Mutations in a minibinder designed against a folate pathway pyrophosphokinase

The target is 2-amino-4-hydroxy-6-hydroxymethyldihydropteridine pyrophosphokinase from Alphaproteobacteria. Its sequence is: MILIAIGANLSANGYKTPLATCEAAVVLLKQEVDIEVVGCSRWFKSDPVPMSKQPKFINGVVAINTTLSPESLLSRLHTIENAFGRVRQVRNEARQMDLDIIDFNGKIRVSSTPPILPHPRAAERAFVLLPIRDLFPNWQDPITGETVSDRIKALSSDILDICPLTT

The starting binder, 70 residues long, is: RDEFDFEEFSRRLEASKPRGEAEPRRLVYIFLYYYDNGLISEEDARRFYALLERAIGSEKLERMERRLRQ

Modelled complex:
Amino acid sequence: MILIAIGANLSANGYKTPLATCEAAVVLLKQEVDIEVVGCSRWFKSDPVPMSKQPKFINGVVAINTTLSPESLLSRLHTIENAFGRVRQVRNEARQMDLDIIDFNGKIRVSSTPPILPHPRAAERAFVLLPIRDLFPNWQDPITGETVSDRIKALSSDILDICPLTT
Amino acid sequence: RDEFDFEEFSRRLEASKPRGEAEPRRLVYIFLYYYDNGLISEEDARRFYALLERAIGSEKLERMERRLRQ
């Protein structure tokens, strides 16, 4: 299976909220002729610091099928990000839209040439693991063979600030 | 911005003994990512590699590296 992480904490130009921005990214993925979206997680909101003035992040995971190579898929994701990134053509410190390849059919590729597979930090992040569990409760980390549930247990104290959106 | 946190990863490696082999393998993968992408100092790389060898054993560590670098 091929898993894509989606994240934003700012609205892209023409969108009211970071959630709407994330939803638009899914629409753009669905419009790609070489990409079939086969599942979408719920959206999750995270607040990493209670005193922070930073907007909450919205995170989710999409499962896709594609005939694209990992390199071609990464290029397509960058093109989609750039469509949202044009909103921040002026120097901008906040993130409007991130699309990351989490897992590409369990392939392991440690290389200085992107994409690095699986994503080297995905299994370190509760805001990625919780959406993965939403889609695939039996997902296994390609590096360790651990289930997504085992990885989440390892992060138990860190997940307190991450909630699904229930609308 | 994505810097190697030597103290945190060393703590995790030391704590990994009761967890079997999954956590050491993850830490090897994380190390290779930081090393291969120039995101770790040579000094920290030598120090952390020595910690990995002590925890895992040189032969097993070398096998993990080969498998992960395929």

The site consists mostly of two target loop segments, spanning Ile108 to Arg121 and Asp141 to Glu146, together with helical residues Ala123, Glu124 and Arg151. It offers both nonpolar and charged surface, and the binder faces it mainly with helix 2. None of these binders has been made or assayed, so all structures and binding effects are predictions. Each candidate is built from, and compared with, the best design so far, called the parent.

Candidate 1 mutates Arg25 to Ile, Arg26 to His and Tyr29 to Lys, all in helix 2, and comes out far behind in the prediction. In the parent, Arg25 rests against target Ile143, and Arg26 forms salt bridges with target Glu124 and Asp141. Tyr29 lies on target Val110, Pro118, Pro120 and Ile143 and hydrogen bonds to the target backbone at Leu117 and Pro118. The candidate cannot be placed reliably, plausibly because it gives up both the salt-bridging arginine and the ring.

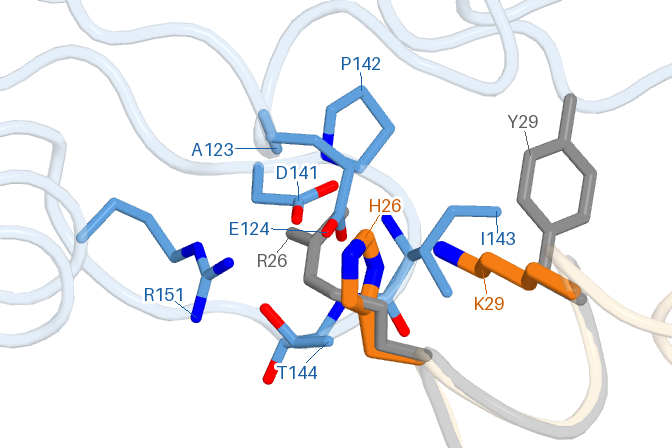
Tyr29 to Lys and Arg26 to His are overlaid on the parent's pose near target Glu124, Asp141 and Ile143, with old side chains gray, new ones orange and target residues blue. In every panel, a dashed line is a polar contact in that particular model; only those that persist from model to model count as bonds in the text.

Candidate 2, with Arg12 to Lys, Arg26 to Asp and Tyr29 to Ile, is inferior by the score. The parent's Arg12 reaches from helix 1 to pair with target Glu124. Lysine keeps that charge, but Asp26 would bring a negative charge toward the target's carboxylates. Repulsion is only an inference, since the new binding mode is uncertain.

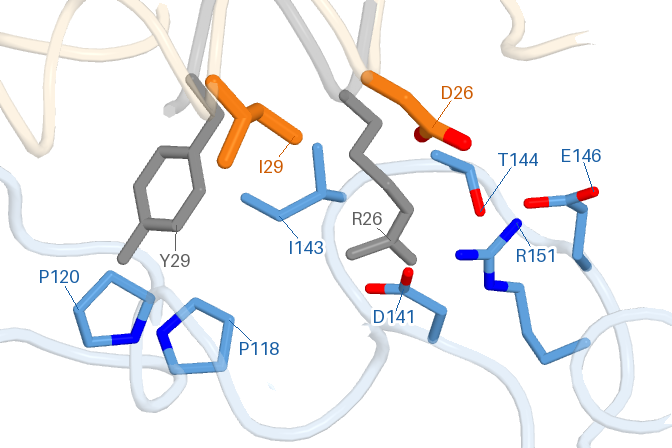
Tyr29 to Ile and Arg26 to Asp are laid onto the parent's pose beside target Pro118, Pro120 and Asp141.

Glu23 to Lys, Arg25 to Tyr and Arg26 to Met leave candidate 3 far behind in the prediction, without a dependable pose. The parent's Glu23 forms a salt bridge with target Arg151, which lysine could repel. Methionine might mimic the way Arg26 lies against target Thr144, but it cannot supply the charge.

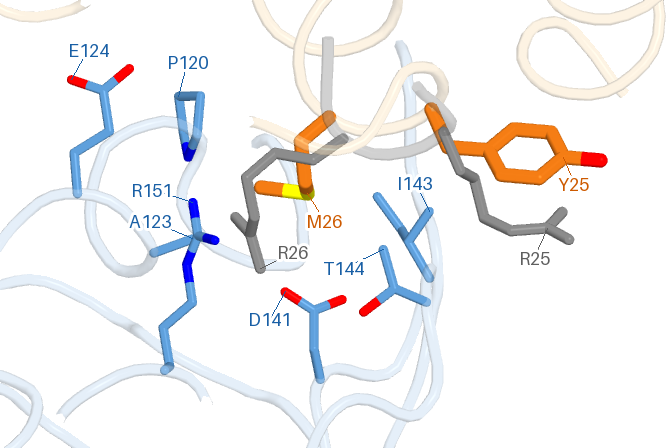
Arg26 to Met and Arg25 to Tyr appear with target Glu124, Asp141, Ile143 and Thr144.

Candidate 4 carries Asp2 to Tyr, Arg26 to Glu and Tyr29 to Phe, and is greatly inferior by the score. It removes the salt bridge from loop residue Asp2 to target Arg121, reverses the charge at position 26 and deletes the hydroxyl at 29. No trustworthy complex emerges, and these effects cannot be separated.

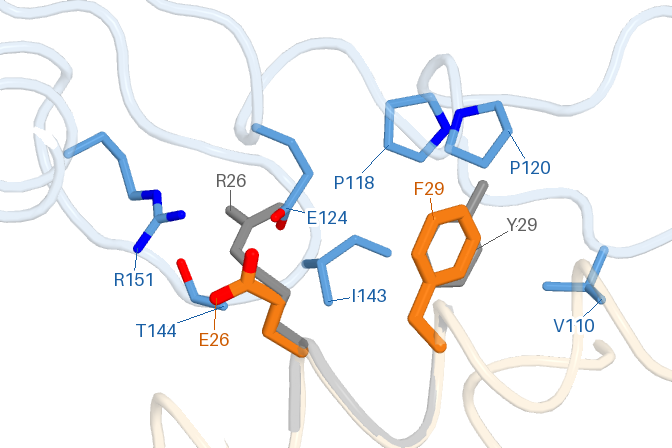
Tyr29 to Phe and Arg26 to Glu are superimposed on the parent's pose near target Val110, Pro118 and Glu124.

With Ala22 to Leu, Arg25 to Leu and Arg26 to Val, candidate 5 comes out far behind in the prediction. The parent's Ala22 sits against target Thr144 and Glu146, near the acids that engage Arg26. Aliphatic side chains probably make a poor substitute for charge pairing on this polar surface, though the candidate's placement is unresolved.

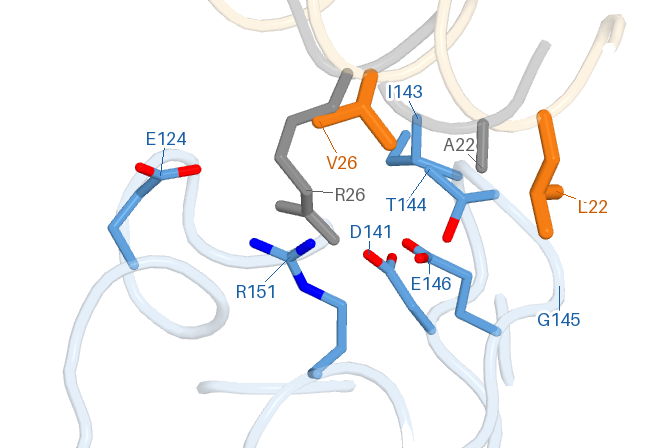
Arg26 to Val and Ala22 to Leu are set on the parent's pose with target Asp141, Thr144 and Glu146.

Candidate 6 changes Arg12 to His and Arg26 to Thr. It is far inferior by the score and finds no reliable pose. Both arginines pair with target Glu124 in the parent, and their shorter, largely neutral replacements are unlikely to do so.

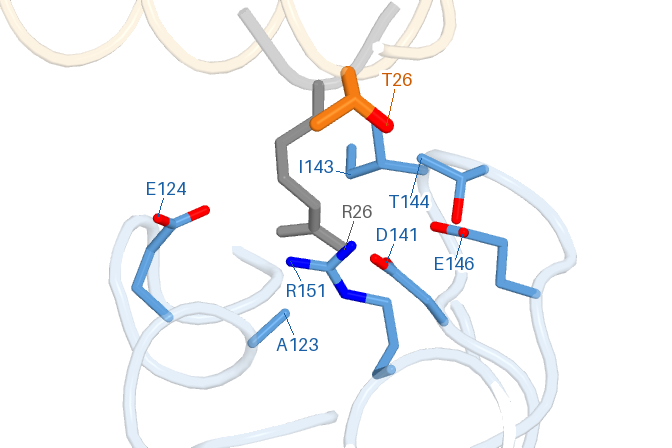
Arg26 to Thr is overlaid on the parent's pose beside target Glu124, Asp141 and Arg151.

Candidate 7 combines Tyr29 to Phe, Ile30 to Thr and Leu68 to Arg, and falls far behind in the prediction. In the parent, Ile30 lies against target Glu124, while Leu68 in helix 4 grazes target Ile108, Val110 and Ile143. The pose becomes uncertain even with Arg26 intact. A smaller residue at 30 or a charge beside those nonpolar target residues may contribute.

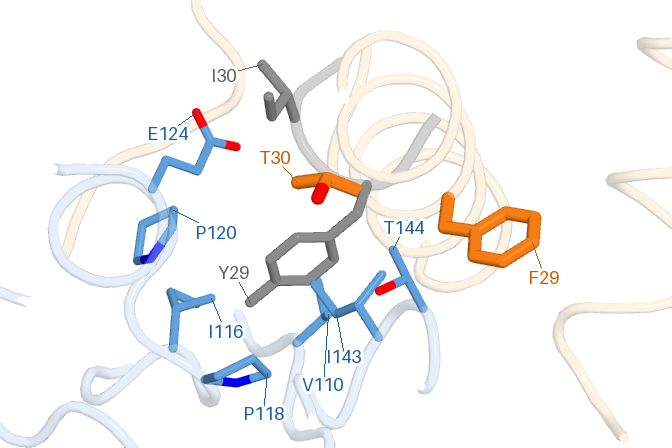
Tyr29 to Phe and Ile30 to Thr are shown with target Val110, Pro118, Pro120 and Glu124.

Arg12 to Lys, Tyr29 to Trp and Tyr33 to Leu make candidate 8 inferior by the score, so the starting design remains the parent. Its Tyr33 covers target Ile116 and Pro120, next to the surface under Tyr29. A bulkier ring at 29 and none at 33 may fit this patch less well, but there is no credible pose to confirm it.

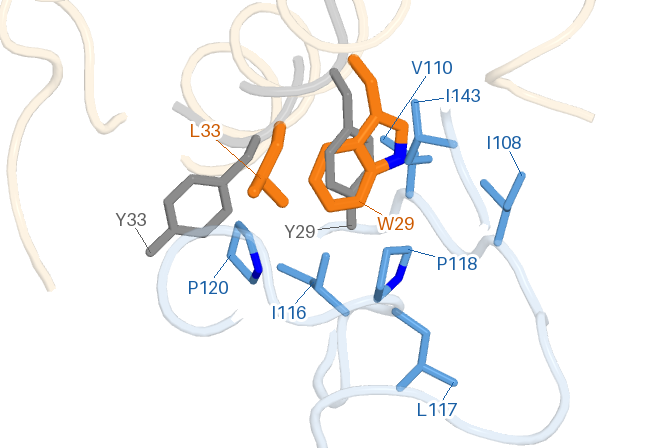
Tyr29 to Trp and Tyr33 to Leu are drawn with target Val110, Ile116, Pro118 and Pro120.

Candidate 9 pairs Tyr29 to Phe with Ile30 to Tyr and comes out ahead in the prediction. Phe29 gives up the backbone hydrogen bonds but stays against target Val110, Pro118 and Ile143. Tyr30 lies on target Glu124 as isoleucine did and adds a hydrogen bond to it, while Arg26 switches a salt bridge from target Glu124 to Glu146. The binder may benefit from engaging the acidic surface more broadly, although neither mutation is tested alone. Both are carried forward.

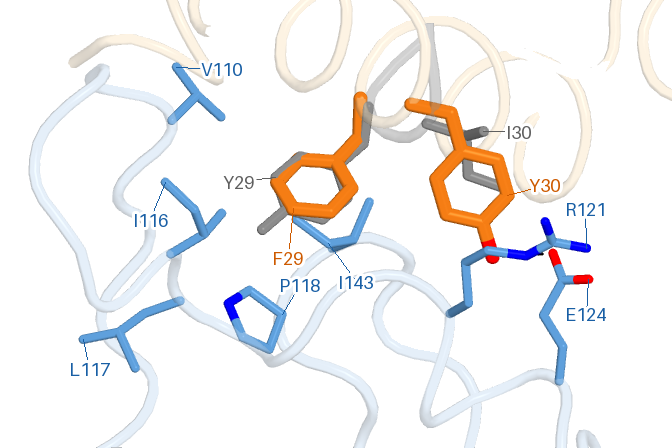
Tyr29 to Phe and Ile30 to Tyr appear beside target Val110, Pro118, Glu124 and Ile143.

Candidate 10, with Ala22 to Pro, Asn37 to Gln and Ser58 to Pro, is superior by the score and becomes the parent. Where Asn37 simply rests on target Ser112, Gln37 hydrogen bonds to the backbone of target Ser111 and Ser112, and binder Asp36 also settles against Ser111. Glutamine's extra methylene plausibly provides the reach. Pro22 keeps alanine's contacts and Pro58, in helix 4, has no persistent ones, but either could help by stiffening the binder.

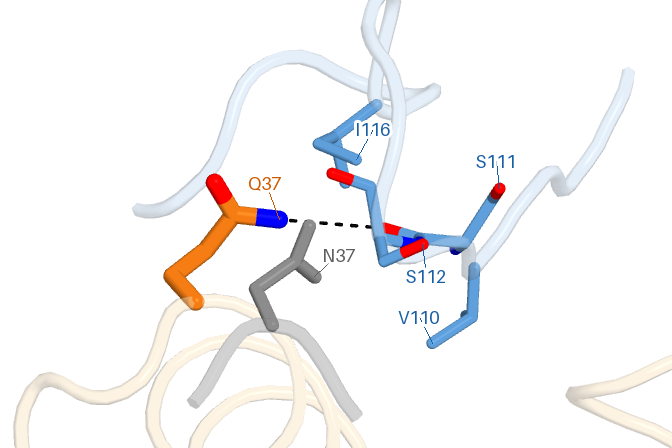
Asn37 to Gln is shown with target Val110, Ser111, Ser112 and Ile116.

Arg26 to Pro, Tyr34 to Phe and Gln70 to Ile put candidate 11 far behind in the prediction, with its placement undetermined. In the parent, Tyr34 only brushes target Arg121 and the terminal Gln70 makes no lasting contact. Pro26 is therefore the likeliest cause, as it removes the salt bridges to target Asp141 and Glu146 and may distort helix 2.

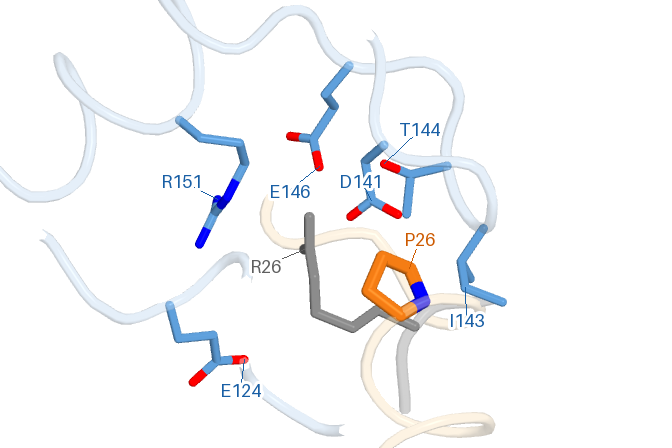
Arg26 to Pro is laid onto the parent's pose near target Asp141, Glu146 and Arg151.

Candidate 12 mutates Arg25 to Asn and Asp36 to Ala and is greatly inferior by the score. Arg25 lies along target Ile143 and hydrogen bonds to its backbone, whereas the shorter Asn25 hardly reaches it. Ala36 retains the contact with target Ser111. The clearer structural loss is thus at position 25, though the missing carboxylate at 36 may also matter.

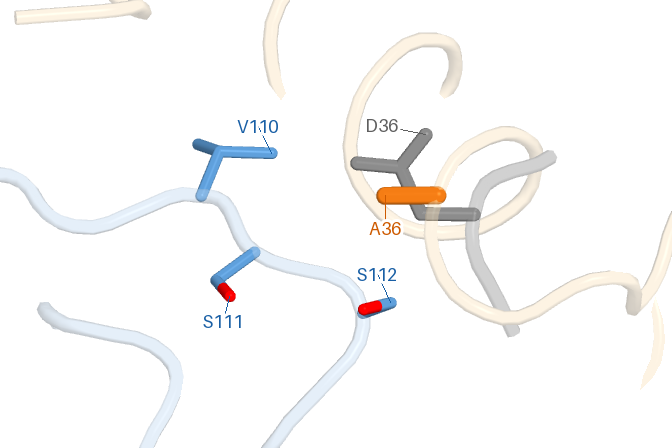
Asp36 to Ala is drawn beside target Val110, Ser111 and Ser112.

Candidate 13 introduces Arg1 to Ser at the N terminus, Lys17 to Arg in helix 1 and Glu65 to Ile in helix 4. It comes out ahead in the prediction and becomes the parent. None of these positions contacts the target consistently, before or after. Binder Phe29 gains contact with target Pro120, which may reflect an indirect adjustment, but direct contacts do not explain the result.

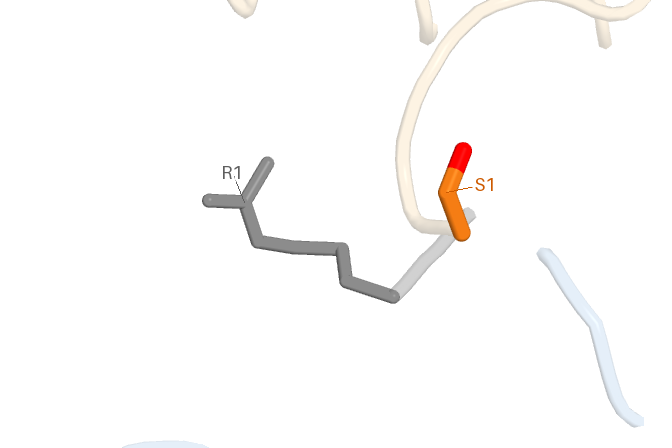
Arg1 to Ser is shown with the old binder laid onto the new pose and no target residue near enough to draw.

Arg25 to Asn, Asp36 to Ala and Glu59 to Gly render candidate 14 far inferior by the score. Asn25 again lacks the hydrogen bond to target Ile143. Ala36 only skims the loop where the parent's Asp36 meets target Ser111 and Ser112, and binder Leu32 loses its contact with target Val110. Position 59 has no steady contact, although glycine could loosen helix 4.

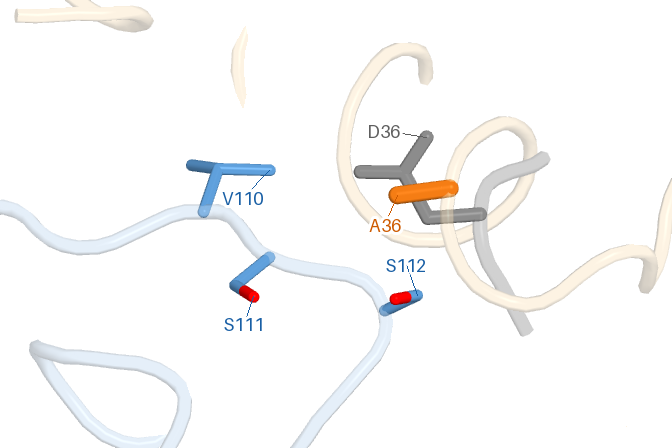
Asp36 to Ala appears with target Val110, Ser111 and Ser112.

Candidate 15 carries Phe29 to Tyr, Tyr30 to Leu and Asp36 to Ala, and comes out behind in the prediction. Tyr29 recovers its backbone hydrogen bonds but lacks the contact that Phe29 now makes with target Ile116. Leu30 lies on target Pro120 instead of bonding to Glu124, Ala36 makes only glancing contacts, and Leu32 again loses target Val110. The restored hydrogen bonds apparently do not offset these losses.

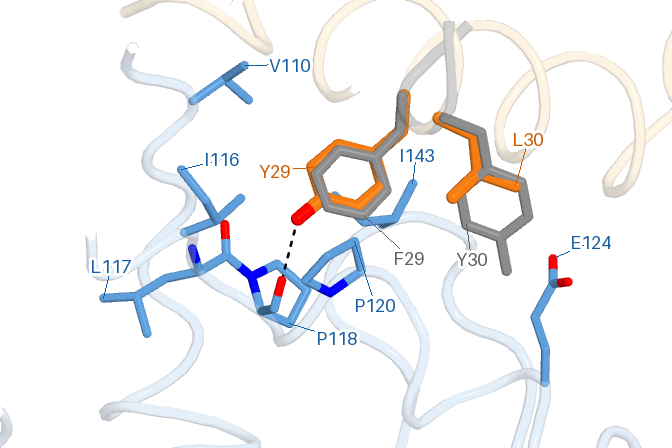
Phe29 to Tyr and Tyr30 to Leu are shown among target Leu117, Pro118, Pro120 and Glu124.

With Tyr30 to Phe and Arg69 to Ala, candidate 16 is inferior by a wide margin in the score. Phe30 rests on target Pro120 and Glu124 but has no hydroxyl to offer the carboxylate. Ala69 drops a faint contact with target Val110, and binder Leu32 and Asp36 lose their packing with target Val110 and Ser111, respectively. This suggests that the Tyr30 hydrogen bond matters, without excluding a role for Arg69.

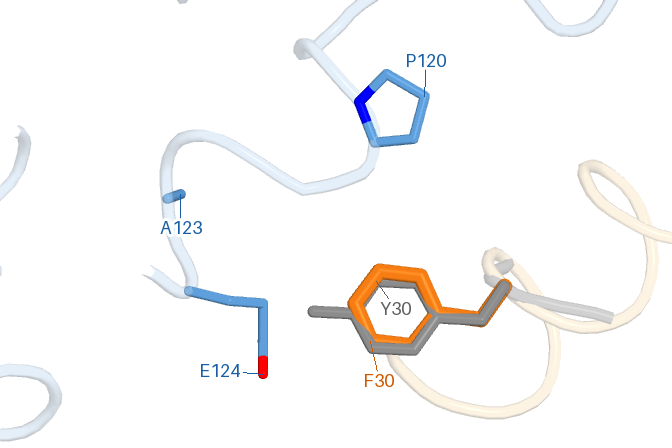
Tyr30 to Phe is drawn with target Pro120, Ala123 and Glu124.

Candidate 17 changes Asp36 to Ala and Phe48 to Ile and ends up behind in the prediction. Ala36 keeps target Ser111 but loses Ser112, and Leu32 no longer sits against target Val110. Position 48, in helix 3, has no stable target contact, so any effect there probably acts through the binder's fold.

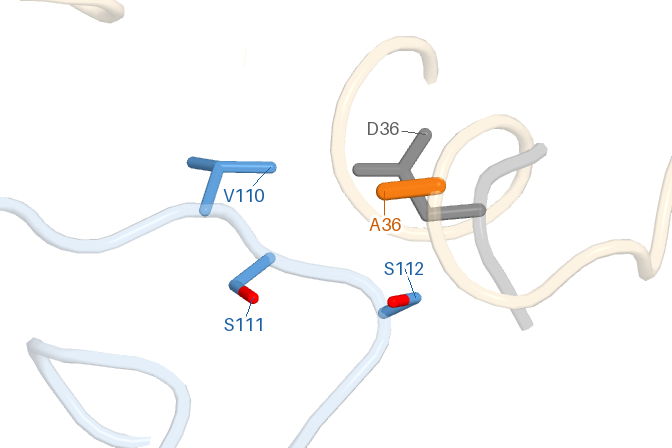
Asp36 to Ala is seen next to target Val110, Ser111 and Ser112.

Candidate 18 reverts Phe29 to Tyr, Gln37 to Asn and Ile65 to Glu, and is far inferior by the score. Tyr29 regains its backbone hydrogen bonds but loses target Ile116 and Pro120. Asn37 only grazes the loop to which glutamine hydrogen bonds, and binder Leu32 and Asp36 lose contacts there too. Position 65 still makes no regular contact. A looser fit along this target loop is a plausible explanation.

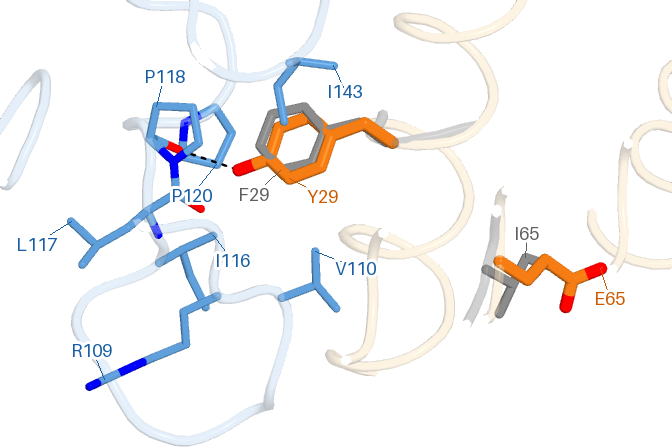
Phe29 to Tyr and Ile65 to Glu appear with target Val110, Ile116, Pro118 and Pro120.

The best design overall is candidate 13, which comes out far ahead of the start in the prediction. It carries Arg1 to Ser, Lys17 to Arg, Ala22 to Pro, Tyr29 to Phe, Ile30 to Tyr, Asn37 to Gln, Ser58 to Pro and Glu65 to Ile, and its interface is modelled with confidence.

Its sequence is: SDEFDFEEFSRRLEASRPRGEPEPRRLVFYFLYYYDQGLISEEDARRFYALLERAIGPEKLERMIRRLRQ

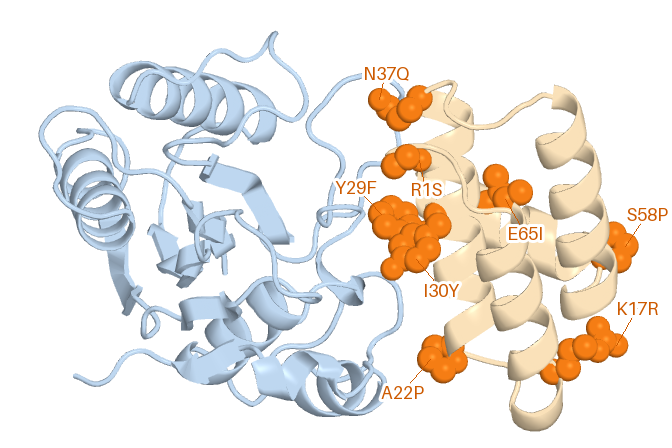
The whole final complex is shown with the target pale blue, the binder pale orange and side chains that differ from the start as orange spheres.

Against this target, the predictions favor a helix that matches an acidic patch, a nonpolar patch and exposed loop backbone together. Because every candidate combines mutations, the preferences at single positions are inferred. At the acidic patch, they favor Arg26 for target Asp141 and Glu146, with Arg12 and a hydrogen-bonding Tyr30 for target Glu124. The nonpolar patch of target Val110, Ile116, Pro118, Pro120 and Ile143 suits aromatic rings at binder positions 29 and 33, supported by Leu32 and by Leu68 against target Ile108. Phe29 is favored only in designs that also have Tyr30. For the backbone, the predictions favor long hydrogen-bond donors, namely Arg25 at target Ile143 and Gln37 at target Ser111 and Ser112, with binder Asp36 alongside.

The predictions argue most consistently against replacing Arg26, since every candidate that does so loses a reliable pose. They also disfavor combinations that shorten the side chains at 25, 36 or 37, remove the hydroxyl of Tyr30, or take away the rings at 29 or 33.